The target is an HTH marR-type domain-containing protein from an unclassified Rhodococcus.

Target sequence: MTQYTVLLTLSDVPDMSGAQLARSCGVTQQSMAGVLNGLHRKRLIARQQSDTHGRVVLSNITSEGSLVLGRALIDVERVERTLAGSFTPEEHAAFCDFLVRTSAVFTGDALD

Starting minibinder sequence: PSSREHIKRIREKEAKIMSSEEGKRLFKEVLEAVEKGDDERVKELLKEAKKAFGDDFDIFIIALGYVQVVDPELGEKLVEAIRKAN

A model of the two together, with the target as the first chain:
């Protein structure tokens, strides 16, 4: 759920801090830090320090993250059509999150 | 904004890019270069796409990512080409 929501948010709104993402996704900053570390380790986001504040870390989606999100969005649409209906918003987000996590496993960085 | 609002805006931006002459040309040329394994051409085209779409560059890449579902073999080449270009 949260990994997908972060990628989705960053594709729409660049240059977000962990605090901003935590507020946007409705989770604690500690929970968001874990999510962002995982996404960064998988190369699905990039992180950089803000030039204006020096200590604030901003996140942006990478091209690899955008490819993963694109695949996830299409796979969800296919399943929704096949099931002759729609997921609830919660089911949609959970399925997309599973697809994002699954793709990261196949990139070869997640045998930790 | 809610996840539905994010998706709506992404789809609107995607439709604008993919209906444009530049978007159609760049989409086709990137996939052609990827299929040929022409890594230098891919890098050039991605720089051109970044210049053309600015903050919406990631939306263009999302659209390229759809290839992974409809043509998995070309999709694998696309993922590798994107990694090389970074």
């Amino acid at each position: 759920m949260t990994q997908y929501t972060v990628l989705l948010t960053l594709s729409d709104v660049p240059d977000m801090s962990g605090a901003q993402l935590a507020r946007s996704c409705g989770v604690t900053q500690q929970s968001m830090a874990g999510v962002l570390n995982g996404l960064h380790r998988k190369r699905l986001i990039a992180r950089q320090q803000s030039d204006t504040h020096g200590r604030v870390v901003l996140s942006n989606i990478t091209s690899e993250g955008s490819l993963v999100l694109g695949r996830a969005l299409i796979d969800v649409e296919r399943v929704e059509r096949t099931l002759a209906g729609s997921f609830t918003p919660e089911e949609h987000a959970a399925f997309c999150d599973f697809l994002v996590r699954t793709s990261a496993v196949f990139t070869g960085d997640a045998l930790d | 904004p809610s996840s539905r609002e994010h998706i709506k805006r992404i789809r609107e931006k995607e439709a604008k890019i993919m209906s444009s002459e530049e978007g159609k040309r760049l989409f086709k040329e990137v996939l052609e270069a990827v299929e040929k394994g022409d890594d230098e051409r891919v890098k050039e085209l991605l720089k051109e796409a970044k210049k053309a779409f600015g903050d919406d560059f990631d939306i263009f890449i999302i659209a390229l990512g759809y290839v992974q579902v409809v043509d998995p073999e070309l999709g694998e080449k696309l993922v590798e080409a994107i990694r090389k270009a970074n």

All structures and outcomes described here come from computational prediction, and none has been measured.

## Round 1: R83H

Computationally, the binder carrying R83H binds comparably to the starting design. In binder helix 5, R83 forms a salt bridge with target E64 but lies near the like charge of target R43. Histidine rests against both and hydrogen-bonds to them. Giving up an attraction along with a repulsion may be an even trade, and the swap is not kept.

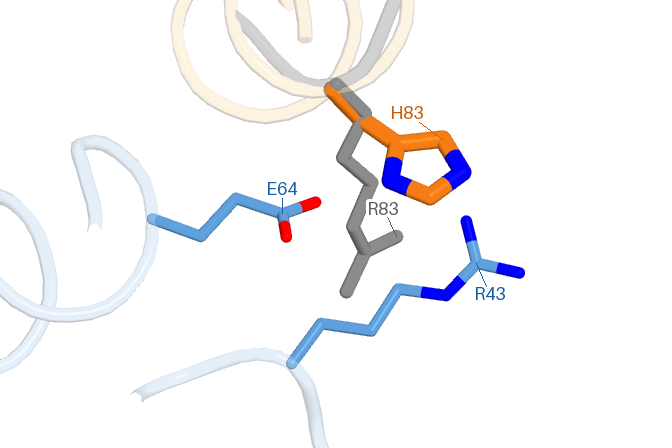
R83H beside target R43 and E64, with the old side chain in gray, the new one in orange and target residues in blue. The close-ups each come from a single predicted structure, whose polar contacts are dashed; some don't hold up in repeat predictions, and the text doesn't count them.

## Round 2: I59K

With I59K, in binder helix 4, predicted affinity holds steady. Isoleucine only grazes target S11, whereas lysine hydrogen-bonds to its backbone. The binder repositions, bringing its F27 against target T102 and its L31 and E32 against target F106, while its K13 loses a salt bridge to target D12. Gains and losses appear to cancel, and I59 stays.

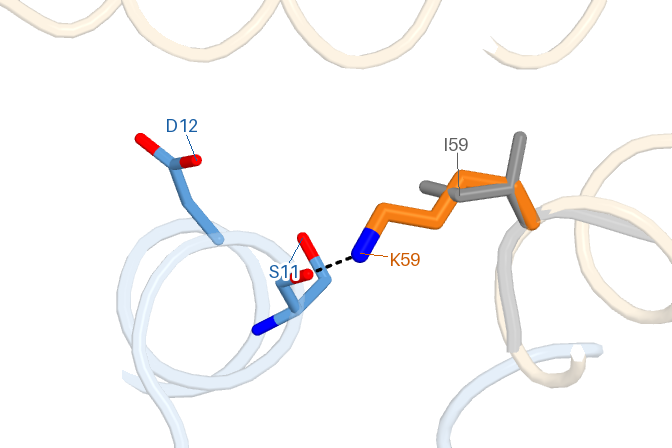
I59K with target S11 and D12, the old binder overlaid on the new pose.

## Round 3: D58N and I61L

With D58N and I61L together, modelled binding improves. Both sit in binder helix 4. N58 keeps the aspartate's contact with target I61 and adds a hydrogen bond to the backbone of target S11, plausibly because an amide can donate where a carboxylate only accepts. Binder L61 still lies against target S63 and S66 but leaves target L67.

Binder V79 also leaves that leucine, and binder K13 loses its bridge to target D12. The new hydrogen bond is a tempting explanation, but neither swap is tested alone. Both are carried forward in the best design so far.

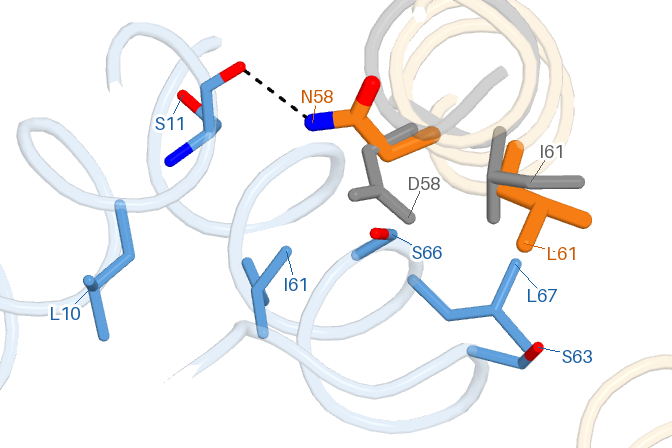
D58N and I61L among target L10, S11, I61, S63, S66 and L67.

## Round 4: Y66K

According to the structural model, Y66K increases binding to the target. In binder helix 4, tyrosine lies across target G70 and I74. Lysine preserves those contacts and adds a salt bridge to target E77, and the binder resettles with its I62 also meeting target G70. Lysine probably suits this spot because its hydrocarbon stem can cover a nonpolar surface while its charged tip reaches an acidic neighbor. K66 joins the best design so far.

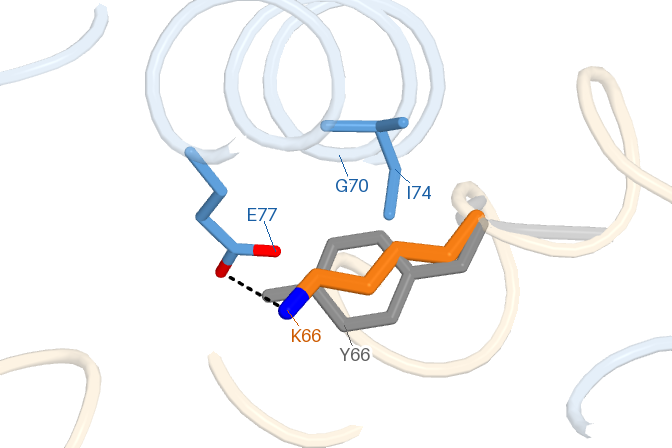
Y66K with target G70, I74 and E77, the old binder overlaid on the new pose.

## Round 5: L78W

The binder carrying L78W is computed to bind far more weakly than the best design so far. Leucine and tryptophan at this helix 5 position both touch target L67, so the contacts alone do not explain the drop. The binder does move, which suggests that the large, rigid indole fits poorly in a space suited to leucine. L78 is retained.

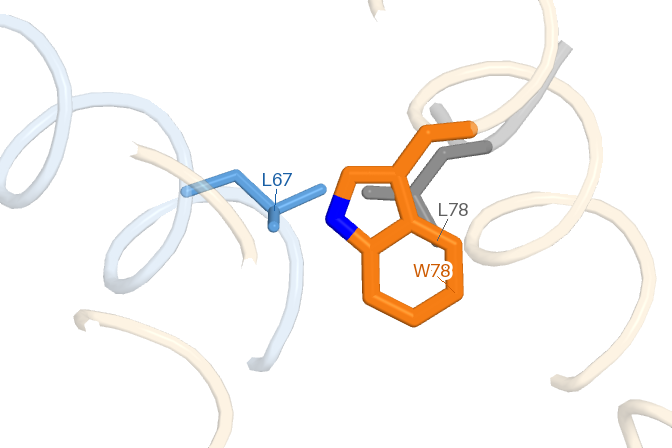
L78W next to target L67.

## Round 6: E32D

After E32D, predicted affinity is essentially unchanged. E32, in binder helix 2, only brushes target F106, and the shorter aspartate has no lasting contact. Binder R83 is no longer close to target R43, with no evident benefit. Position 32 seems peripheral, and the swap is set aside.

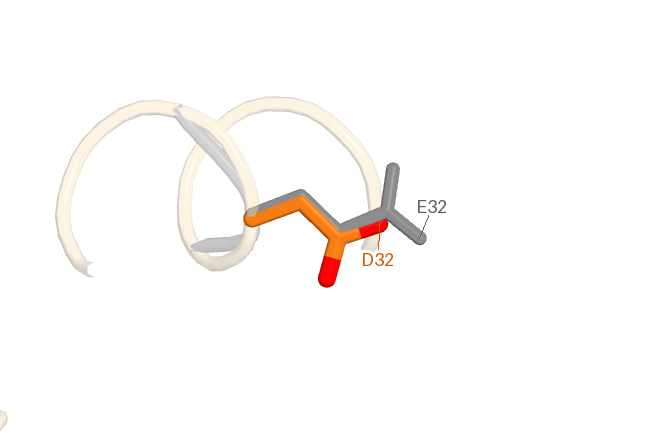
E32D, with the old binder overlaid on the new pose and no target residue near enough to draw.

## Round 7: R11N, G65Y and K66Y

When R11N, G65Y and K66Y are combined, predicted binding suffers severely. The model cannot place this variant reliably, so only the old contacts offer clues. In the best design so far, R11 of helix 1 bridges to target E77 and E80, K66 bridges to target E77, and G65 sits lightly against target L67, G70 and R71.

The swaps remove positive charge facing an acidic patch and add bulk where the helices come close. Either could be responsible, and none of the swaps is kept.

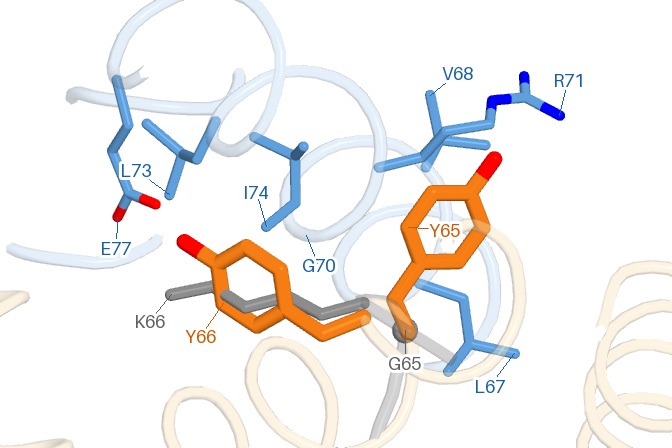
G65Y and K66Y laid onto the earlier design's pose, near target L67, G70, R71, I74 and E77.

## Round 8: K28D

In the model, K28D leaves binding about where it was. K28 of binder helix 2 leans on target F106, a contact that aspartate does not maintain. As the binder adjusts, its V69 meets target R78 and its R83 hydrogen-bonds to the backbone of target V105.

Meanwhile binder I7 leaves target L73, and salt bridges break between binder R11 and target E80 and between binder K66 and target E77. These bridges therefore seem replaceable, and the advantage of K66 may involve fit as well as charge. K28 stays.

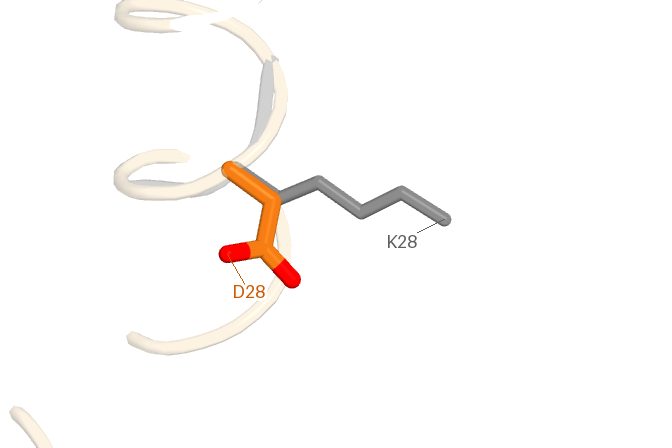
K28D, with the old binder overlaid on the new pose and no target residue in drawing range.

## Round 9: R9K and Q68G

Computationally, the binder carrying R9K and Q68G is on a par with the best design so far. In helix 1, lysine keeps arginine's salt bridge to target D12, though with less surface contact. In helix 4, glycine gives up glutamine's hydrogen bond to the backbone of target L67 and scarcely reaches target R71.

The binder shifts, its V79 meeting target E64 and its N58 leaving target I61. The original side chains both appear dispensable in this pairing, but the swaps are not adopted.

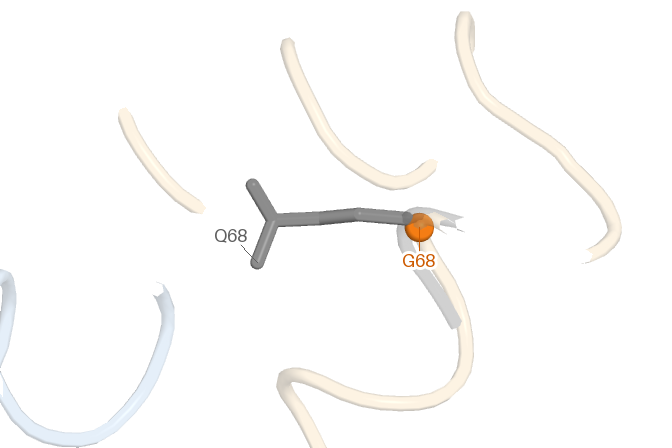
Q68G, with the old binder overlaid on the new pose and no target residue close enough to show.

## Round 10: S3W

With S3W, near the start of binder helix 1, expected affinity holds level. Serine skims target T5 and L8, while tryptophan lies against target P89 and H92 in an altered pose. Binder R4 and V69 gain contact with target P89 and R78, respectively, but binder R11 loses its bridge to target E80. Extra surface at this edge seems to bring no net gain, so S3 remains.

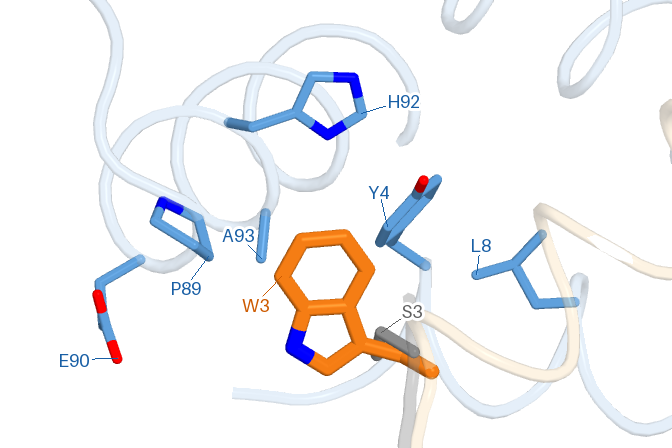
S3W near target Y4, L8, P89 and H92, the old binder overlaid on the new pose.

## Round 11: K66M, L74A and I82E

With K66M, L74A and I82E, modelled binding falls sharply. No dependable arrangement of the complex emerges. Methionine cannot reproduce the salt bridge from K66 to target E77. In binder helix 5, alanine shortens a leucine that hardly reaches target S103, and glutamate puts a charge where I82 lay against target S63 and L67. Burying that charge could be costly, but the effects cannot be separated. All three are discarded.

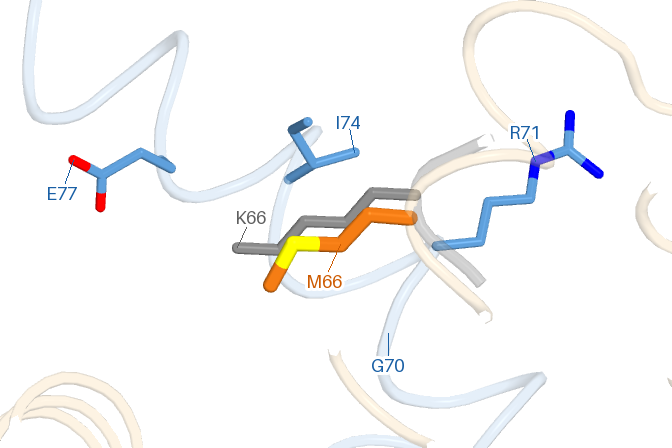
K66M with target G70, R71, I74 and E77.

## Round 12: I7D, L61Y and K66Y

According to the model, I7D, L61Y and K66Y together greatly decrease binding. In helix 1, I7 contacts target L8 and L73, while aspartate retains only L8. Binder Y61 still meets target S63 and S66, and binder Y66 covers target G70 and I74 without a bridge to target E77.

The binder moves, separating its R11 from target E80 and its I82 from target S63. Reversing the swap of round 4 probably contributes, as may the acid beside a leucine and the bulk at binder position 61. Nothing is carried forward.

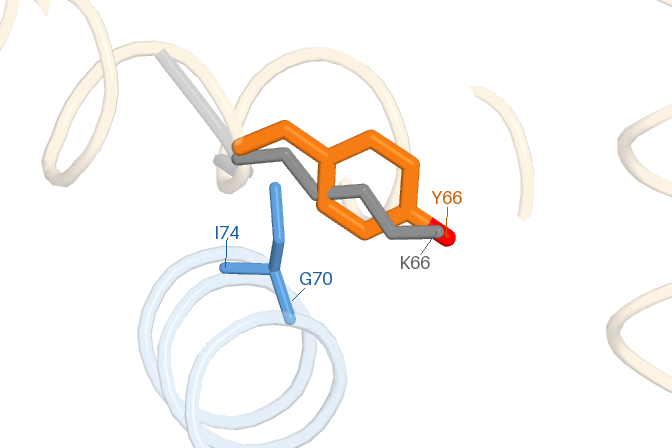
K66Y with target G70 and I74, the old binder overlaid on the new pose.

## Round 13: R11H and G65Y

The binder carrying R11H and G65Y compares very unfavorably with the best design so far in predicted binding. Histidine has no stable target contact, forfeiting arginine's bridges to target E77 and E80. Y65 reaches target L67, G70, R71 and I74, and hydrogen-bonds to R71.

Yet the binder is displaced: its I62 leaves target L69 and G70, and its K66 leaves target G70. The tyrosine may act as a wedge, gaining contacts at its neighbors' expense. As in round 7, R11 and G65 change together, so neither swap can be singled out. Both are dropped.

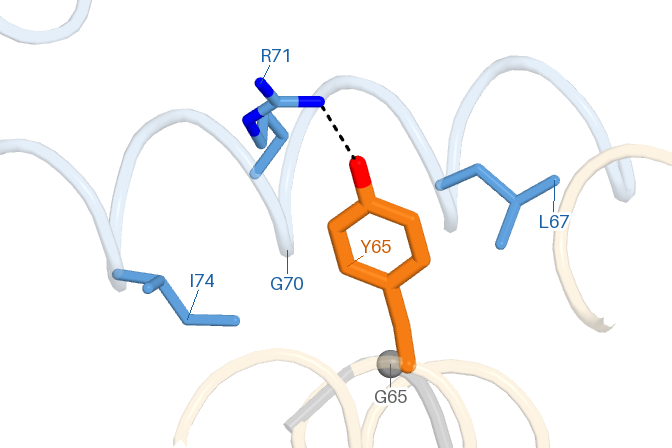
G65Y against target L67, G70, R71 and I74, the old binder overlaid on the new pose.

## Round 14: F57L, L78R and R83E

After F57L, L78R and R83E, predicted affinity drops steeply. In helix 4, L57 loses phenylalanine's faint contact with target S63. In helix 5, binder R78 abandons target L67, and E83 faces target E64 with a like charge where arginine formed a salt bridge.

The binder's placement changes, breaking its links from R11, K66 and Q68 to target E80, E77 and L67, respectively. Lost nonpolar contact and new repulsion are both plausible causes, and the swaps are not kept.

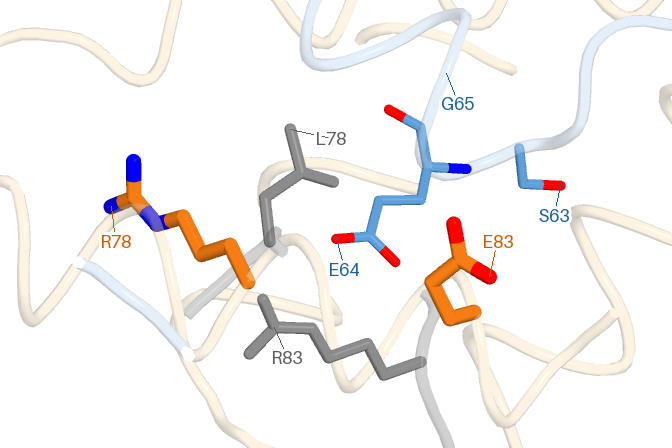
L78R and R83E with target S63, E64 and G65, the old binder overlaid on the new pose.

## Round 15: I7E, K28G and E32Y

With I7E, K28G and E32Y, computed binding suffers. Binder E7 keeps contact with target L8 and L73 and hydrogen-bonds to target Y4, but brings its charge near target E80. Binder G28 and Y32 both lose touch with target F106, while binder R4 gains a bridge to target E80.

Since positions 28 and 32 each tolerated an earlier swap, the acid at position 7 is the likeliest cause, though it is not isolated. The best design so far stands.

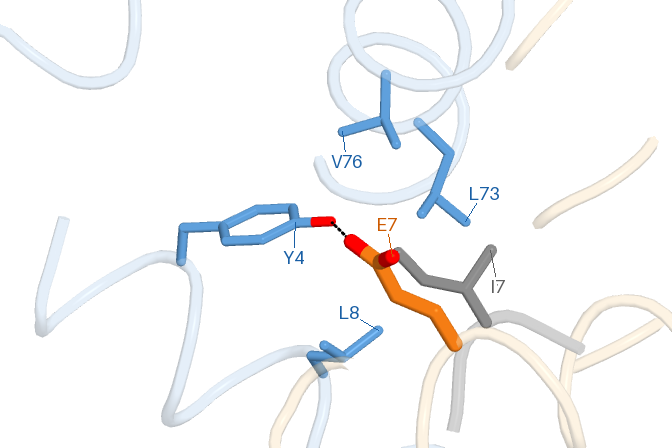
I7E among target Y4, L8, L73 and V76.

## Round 16: K13R, F27Y and V70E

According to the structural model, K13R, F27Y and V70E together increase binding. In helix 1, R13 forms a salt bridge with target D12, as lysine could, and adds a hydrogen bond to its backbone. Binder I10 also comes against that aspartate. Y27 in helix 2 and E70 in helix 4 have no persistent target contacts, giving up a glancing touch on target F106 and a contact with target L99.

Arginine's branched, donor-rich tip offers a reasonable explanation, but the gain belongs to the group, and all three swaps are kept.

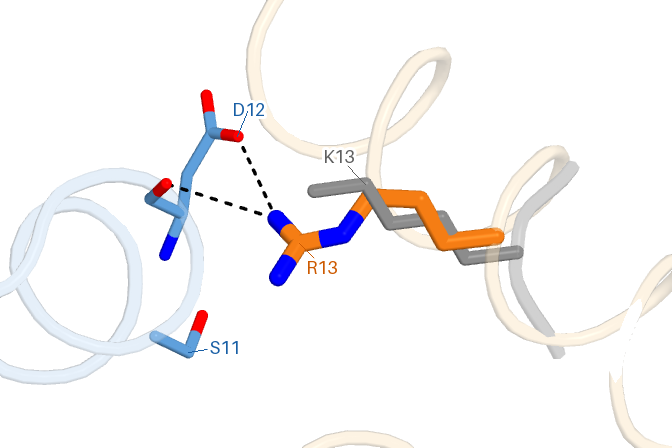
K13R with target S11 and D12.

## The resulting design and the target's preferences

The best design overall carries K13R, F27Y, D58N, I61L, Y66K and V70E. It is predicted to bind far better than the starting design, with a confidently modelled interface.

Final sequence: PSSREHIKRIREREAKIMSSEEGKRLYKEVLEAVEKGDDERVKELLKEAKKAFGDDFNIFLIALGKVQVEDPELGEKLVEAIRKAN

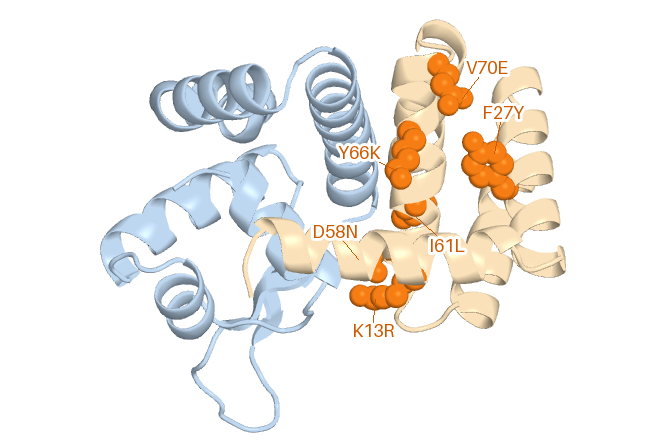
The whole final complex, with the target in pale blue, the binder in pale orange and side chains that differ from the start as orange spheres.

The predictions favor hydrogen-bond donors and positive charge around target S11 and D12. Binder H6, R9 and R13 engage the aspartate, and binder N58 bonds to the serine's backbone. Nearby, binder I7 supplies a nonpolar partner for target L8 and L73, and R11 pairs with target E80.

Along the target helix from S63 to I74, they favor moderately sized aliphatic side chains at binder L61, I62, V69, L78 and I82, with glycine leaving room at 65. Binder position 66 does better with lysine than tyrosine. It covers target G70 and I74, although its bridge to target E77 is absent from the final model. Arginine or histidine at binder position 83 serves opposite target E64, and binder positions 3, 28 and 32 appear tolerant.

The clearest thing to avoid is tryptophan at binder position 78. On evidence from combined swaps only, the predictions also disfavor acids at 7, 82 and 83, arginine at 78, tyrosine at 61 or 65, and the loss of R11.